Target, an MbtH-like domain-containing protein: MTIENSSESQRYKVVCNHEEQYSIWPADRENALGWNDAGLSGTKQECLDYIEENWTDMRPLSLRQQMDGKQGS

Starting design, an 81-residue minibinder: MKKKIRIKEITITKVDGITTITFYLDGNVVAEITTSKNVVDAHGFTEEDENGDVWLAASYIYEDENGNLHPYVVYEFIKKQ

The target site runs from strand residues Q21 to P26 and nearby W35, across a helix bearing K44, L48, I51 and E52, to the W55–P60 loop and L63 beyond it. The binder meets it with three strands and an N-terminal loop.

Every structure and outcome here is a computed view of the interface, not a laboratory measurement. Each trial makes substitutions in the parent sequence, the best binder so far, and is judged against it. Below, residues belong to the binder unless marked as the target's.

## Trial 1

Q: Verdict on R6→Y + N68→D + Y75→W?

A: Strongly detrimental, by prediction. In the loop, Y6 gives up arginine's salt bridges with target D49 and E52. On strand 6, W75 keeps target M58, R59 and P60 but loses L63, so the larger ring may fit less well. Position 68 only grazes target R29 either way.

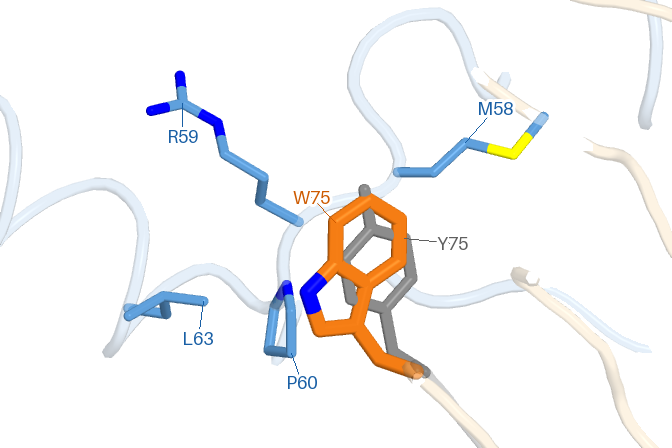
Y75→W beside target M58, R59, P60 and L63, with the old side chain gray, the new one orange and the target's residues blue. These views use one predicted model apiece and draw its polar contacts as dashes; the text counts only contacts that most of the models share.

## Trial 2

Q: Is F45→L + E47→Y a help, a hindrance, or neither for binding?

A: A major predicted hindrance. On strand 4, the smaller L45 retains target E52 and M58 but no longer reaches I51. Y47 rests against target M58 without glutamate's hydrogen bond to its backbone, which may remove a useful anchor.

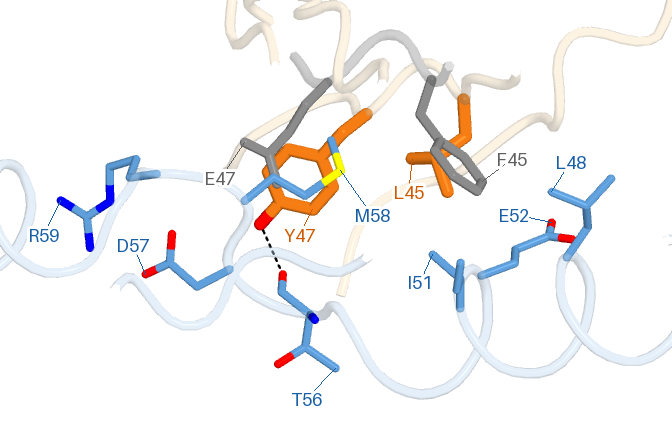
F45→L + E47→Y with target I51, E52, D57 and M58.

## Trial 3

Q: Is H70→L + Y75→V deleterious to binding?

A: Yes, it is predicted to be severely so. No reliable binding arrangement emerges, so the new contacts are unknown. In the parent sequence, H70 hardly meets target W25, whereas Y75 lies against target M58, R59, P60 and L63. Shrinking that ring to valine is the likelier cause.

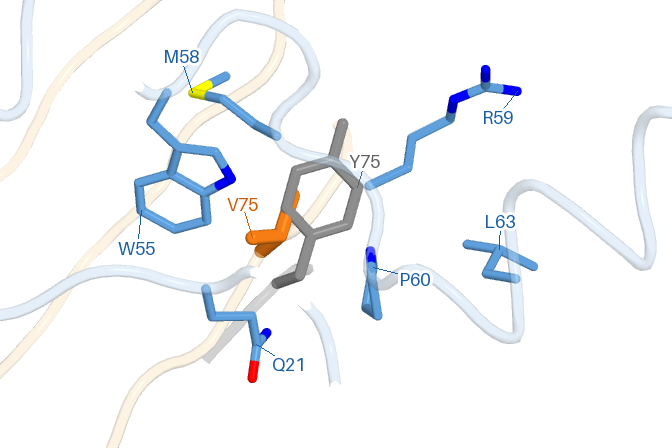
Y75→V with target M58, R59, P60 and L63.

## Trial 4

Q: What happens to affinity when R6→N + F45→K is introduced?

A: Predicted affinity falls. N6 hydrogen-bonds to target E52 but loses the salt bridges and the contact with target L48. K45 bonds to the backbone of target W55 while giving up target I51 and E52. A charged group probably suits this largely nonpolar patch poorly.

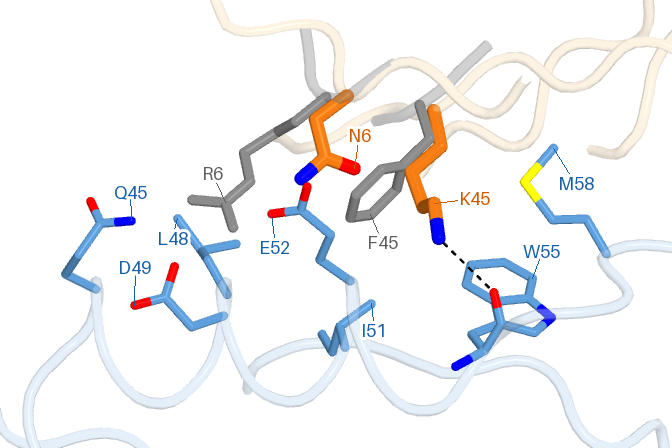
R6→N + F45→K with target L48, D49, I51, E52 and W55.

## Trial 5

Q: Does R6→M + S59→F do anything to binding at all?

A: Yes, it strengthens predicted binding, and both substitutions enter the parent sequence. On strand 5, serine's hydrogen bond to target S23 gives way to a ring touching target S23, I24, L48 and W55. M6 stays against target L48 and E52 without salt bridges. Burying more nonpolar surface plausibly outweighs the lost polar bonds, though neither substitution is tested alone.

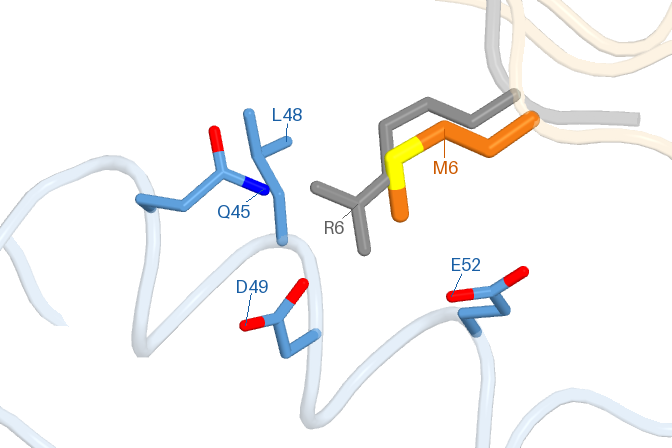
R6→M with target Q45, L48, D49 and E52.

## Trial 6

Q: Verdict on K4→P + D41→E + F45→M?

A: Beneficial, by prediction, and all three are carried forward. P4 trades lysine's hydrogen bonds to the backbone of target E52 and W55 for a seat against target T56 and M58, and may stiffen the loop. On strand 4, the longer E41 keeps the salt bridge to target K44 and adds packing with it and target I24. Flexible M45 meets target E52 and W55, leaving I51 and M58, while M6 picks up target I51. The credit cannot be divided.

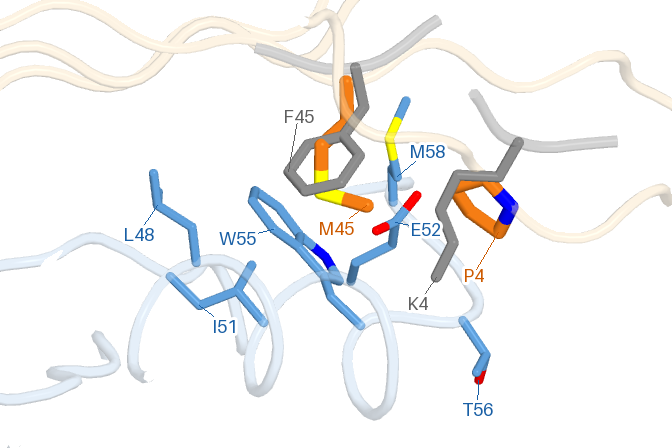
K4→P + F45→M with target I51, E52, W55, T56 and M58.

## Trial 7

Q: Could you give a verdict on L56→A + F59→Y + Y75→Q: help, hindrance, or neither?

A: A large hindrance to modelled binding. Y59 merely brushes target S23 and loses L48, I51 and W55, suggesting that its hydroxyl is unwelcome there. Q75 hydrogen-bonds to the backbone of target M58, but its packing shrinks to target P60. Position 56 remains marginal to the interface.

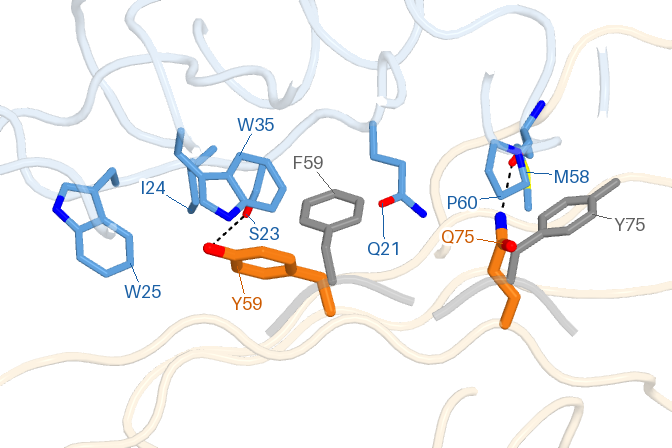
F59→Y + Y75→Q with target Q21, S23, M58 and P60.

## Trial 8

Q: Is E47→S + L69→A + P71→A deleterious to binding?

A: Yes, it is computed to be deleterious. S47 loses the hydrogen bond to the backbone of target M58. On strand 6, both alanines still touch target W25, but A69 loses target R29 and A71 loses target A32. The smaller side chains seem to lack the necessary reach.

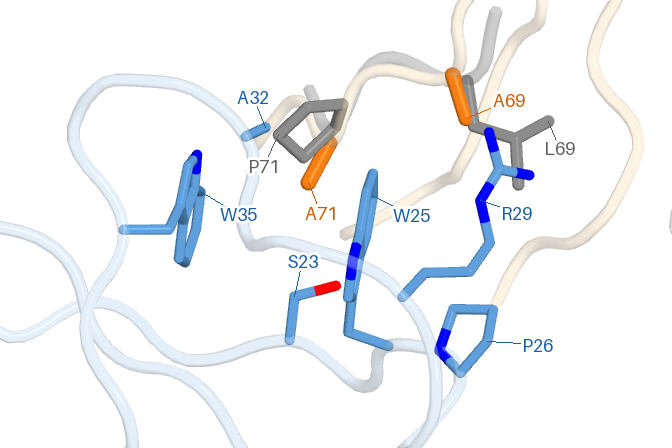
L69→A + P71→A with target W25, R29, A32 and W35.

## Trial 9

Q: What happens to affinity with M45→L + P71→K?

A: Predicted affinity falls sharply. L45 exchanges target E52 for I51 and M58. K71 gains a hydrogen bond to target S23 but leaves A32, and F59 loses target L48. Placing a charge where proline fitted against target W25 and W35 may cost more than the new bond returns.

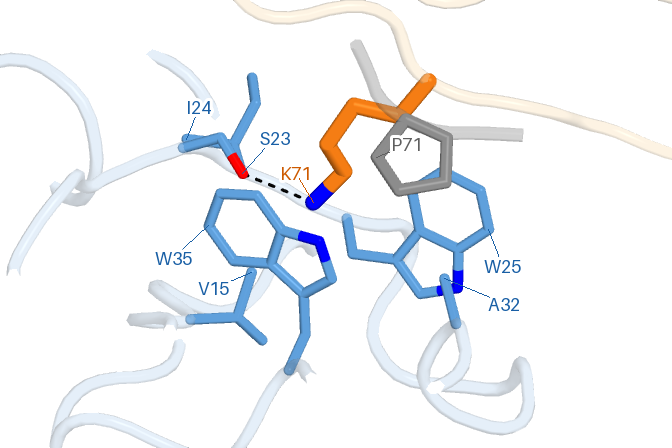
P71→K with target S23, W25, A32 and W35.

## Trial 10

Q: Does E47→W + L69→Y + Y75→W do anything to binding?

A: Yes, it greatly weakens modelled binding. W47 adds target R59 and Y69 adds target P26. However, position 47 loses its bond to the backbone of target M58, and W75 again misses target L63. Extra aromatic bulk apparently cannot replace those particular interactions.

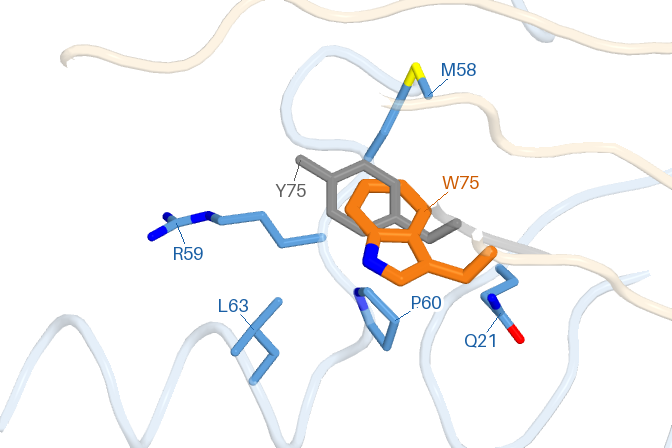
Y75→W with target Q21, M58, R59, P60 and L63.

## Trial 11

Q: Verdict on M6→Y + H43→Q?

A: Highly detrimental in the prediction. Y6 hydrogen-bonds to the backbone of target I51 and E52 but leaves L48. On strand 4, Q43 only skims target I24 and L48, where histidine sat closely. F59 also loses target L48, so uncovering this leucine is a plausible cause.

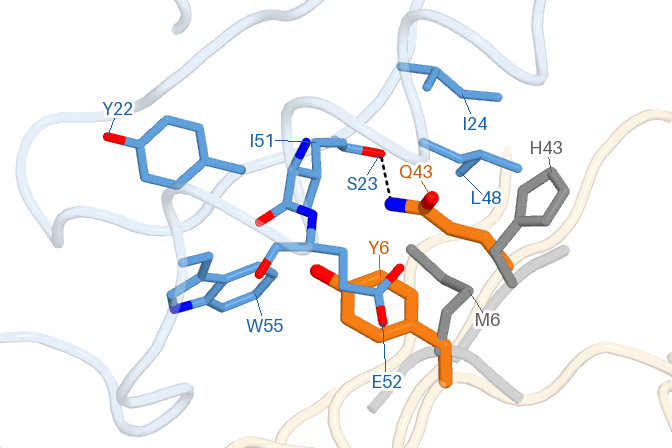
M6→Y + H43→Q with target I24, L48, I51 and E52.

## Trial 12

Q: Is M45→I + H70→M a help, a hindrance, or neither?

A: A predicted hindrance. I45 keeps target W55 and swaps E52 for M58, while position 70 still scarcely reaches target W25. Elsewhere, E41 loses target I24 and Y75 loses target L63. Branched isoleucine may adapt less easily than methionine and shift how the binder sits.

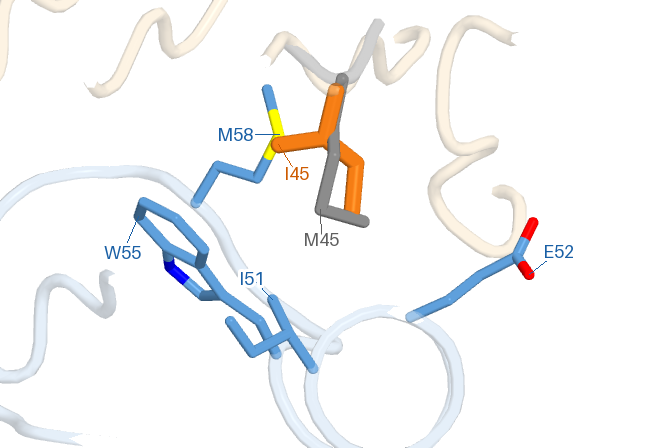
M45→I with target I51, E52, W55 and M58.

## Trial 13

Q: Is E41→Q + Y75→D deleterious to binding?

A: Yes, severely, according to the prediction. The binder cannot be placed with confidence, so any explanation rests on chemistry. Neutral Q41 cannot form the salt bridge with target K44, and D75 puts a short, charged side chain where a ring covered target M58, P60 and L63.

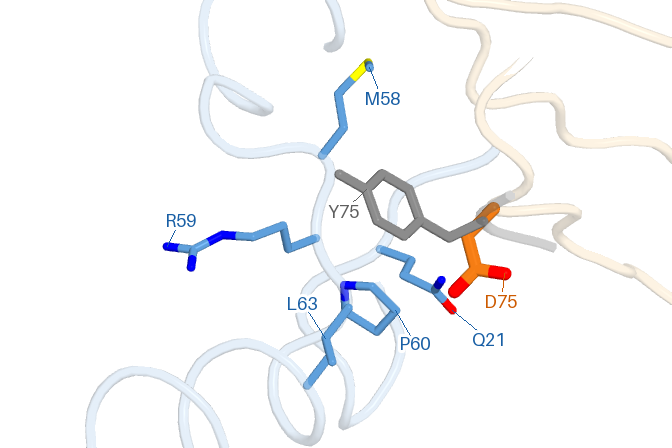
Y75→D with target M58, R59, P60 and L63.

## Trial 14

Q: What happens to affinity when P4→Y + M45→N is introduced?

A: Computed affinity drops steeply. Y4 keeps proline's partners and adds a hydrogen bond to the backbone of target T56. Polar N45 touches target M58 instead of E52 and W55, and M6 comes away from target L48 and I51. Either substitution could be loosening the loop's hold on the target helix.

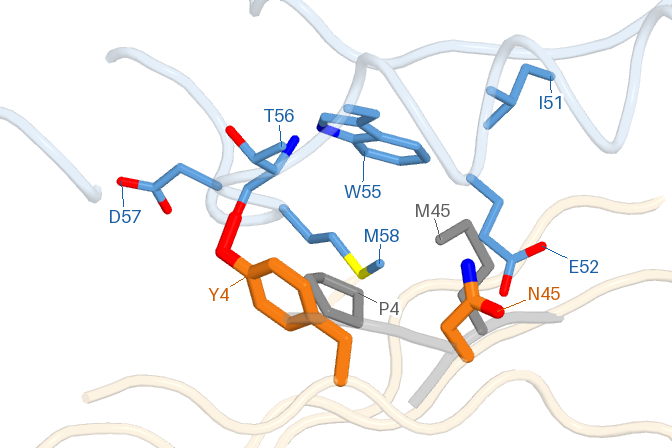
P4→Y + M45→N with target E52, W55, T56 and M58.

## Trial 15

Q: Does V30→I + E47→Q do anything to binding at all?

A: Yes, it strengthens predicted binding, and both join the parent sequence. Q47 removes a negative charge near target D57, keeps the bond to the backbone of target M58 and adds another to that of target T56. An amide can donate hydrogen bonds as well as accept them, which probably suits this loop. I30, on strand 3, makes no lasting target contact, though an indirect contribution remains possible.

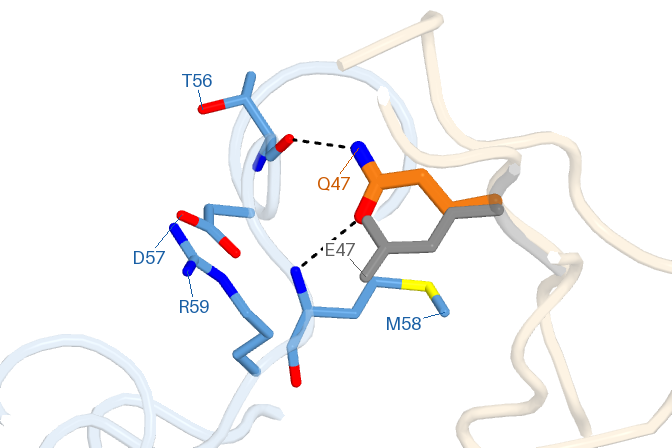
E47→Q with target T56, D57, M58 and R59.

## Trial 16

Q: Verdict on H43→Q + Q47→Y?

A: Very detrimental to expected binding. Q43 retains target L48 but loses I24, and Y47 forfeits the bonds to the backbone of target T56 and M58. Y75 gains hydrogen bonds to target Q21 and M58 while leaving R59 and L63. These new bonds apparently do not make up for the losses.

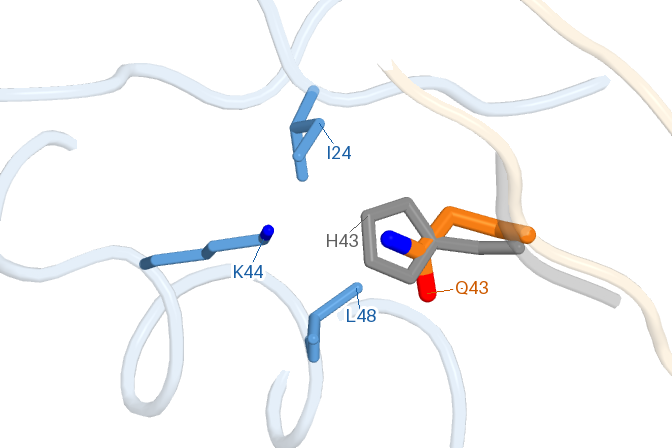
H43→Q with target I24, K44 and L48.

## Trial 17

Q: Would you call T19→S + N38→D a help, a hindrance, or neither?

A: Neither, really: predicted binding is about the same, and the parent sequence stays. Position 19 on strand 2 and position 38 in a loop have no persistent target contact before or after, which probably explains the indifference.

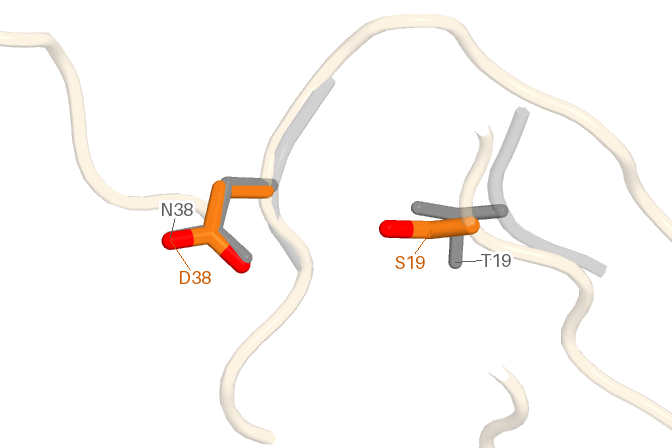
T19→S + N38→D, with no target residue near enough to be drawn.

## Trial 18

Q: Is H43→M + Y75→R deleterious to binding?

A: Yes, it is predicted to be strongly deleterious. M43 keeps target L48 and trades I24 for S23 and I51, while F59 loses target L48. R75 only grazes target R59, P60 and L63. A flexible, positive side chain near target R59 seems a poor replacement for tyrosine's flat ring.

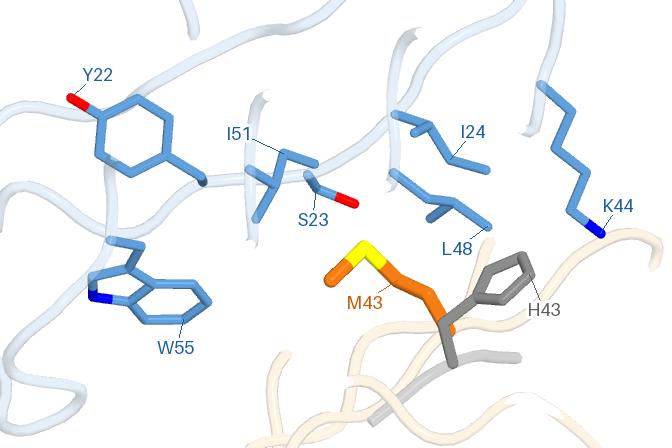
H43→M with target S23, I24, L48 and I51.

## The resulting design

The best design comes from trial 15 and is predicted to bind far better than the start, with a confidently modelled interface. It carries K4→P + R6→M + V30→I + D41→E + F45→M + E47→Q + S59→F.

Final sequence: MKKPIMIKEITITKVDGITTITFYLDGNVIAEITTSKNVVEAHGMTQEDENGDVWLAAFYIYEDENGNLHPYVVYEFIKKQ

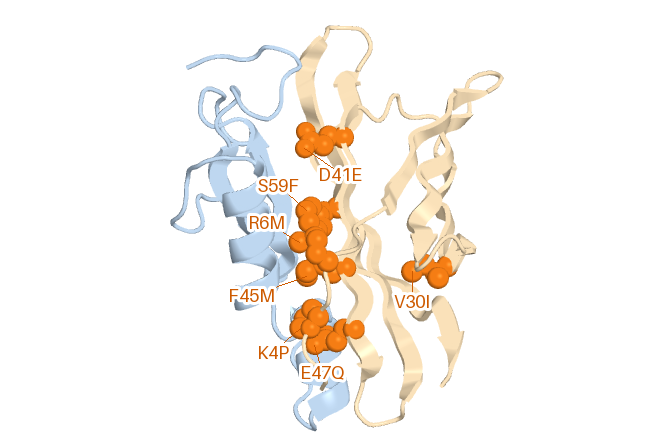
The whole final complex, with the target pale blue, the binder pale orange and side chains that differ from the start as orange spheres.

## What this target wants

Because the substitutions come in groups, preferences at single positions are inferences. The predictions favor a nonpolar center over target L48, I51 and W55, supplied by F59 and flexible methionines at 6 and 45. Beside it, they favor H43 against target I24 and L48, and an acidic residue at 41 paired with target K44.

Along the target loop, they favor compact P4, a neutral amide at 47 that bonds to the backbone of target T56 and M58, and tyrosine at 75 across target M58, R59, P60 and L63. On the other flank, L69 and P71 cover the surface around target W25 and W35.

The predictions argue against replacing Y75 or H43, since every design that does so fares far worse. They also disfavor aromatic residues at 47, polar or branched aliphatic residues at 45, tyrosine at 4, 6 or 59, lysine at 71, and trimming 69 and 71 to alanine. An added hydrogen bond is favored when the surrounding nonpolar packing survives, and seldom when that packing is the price.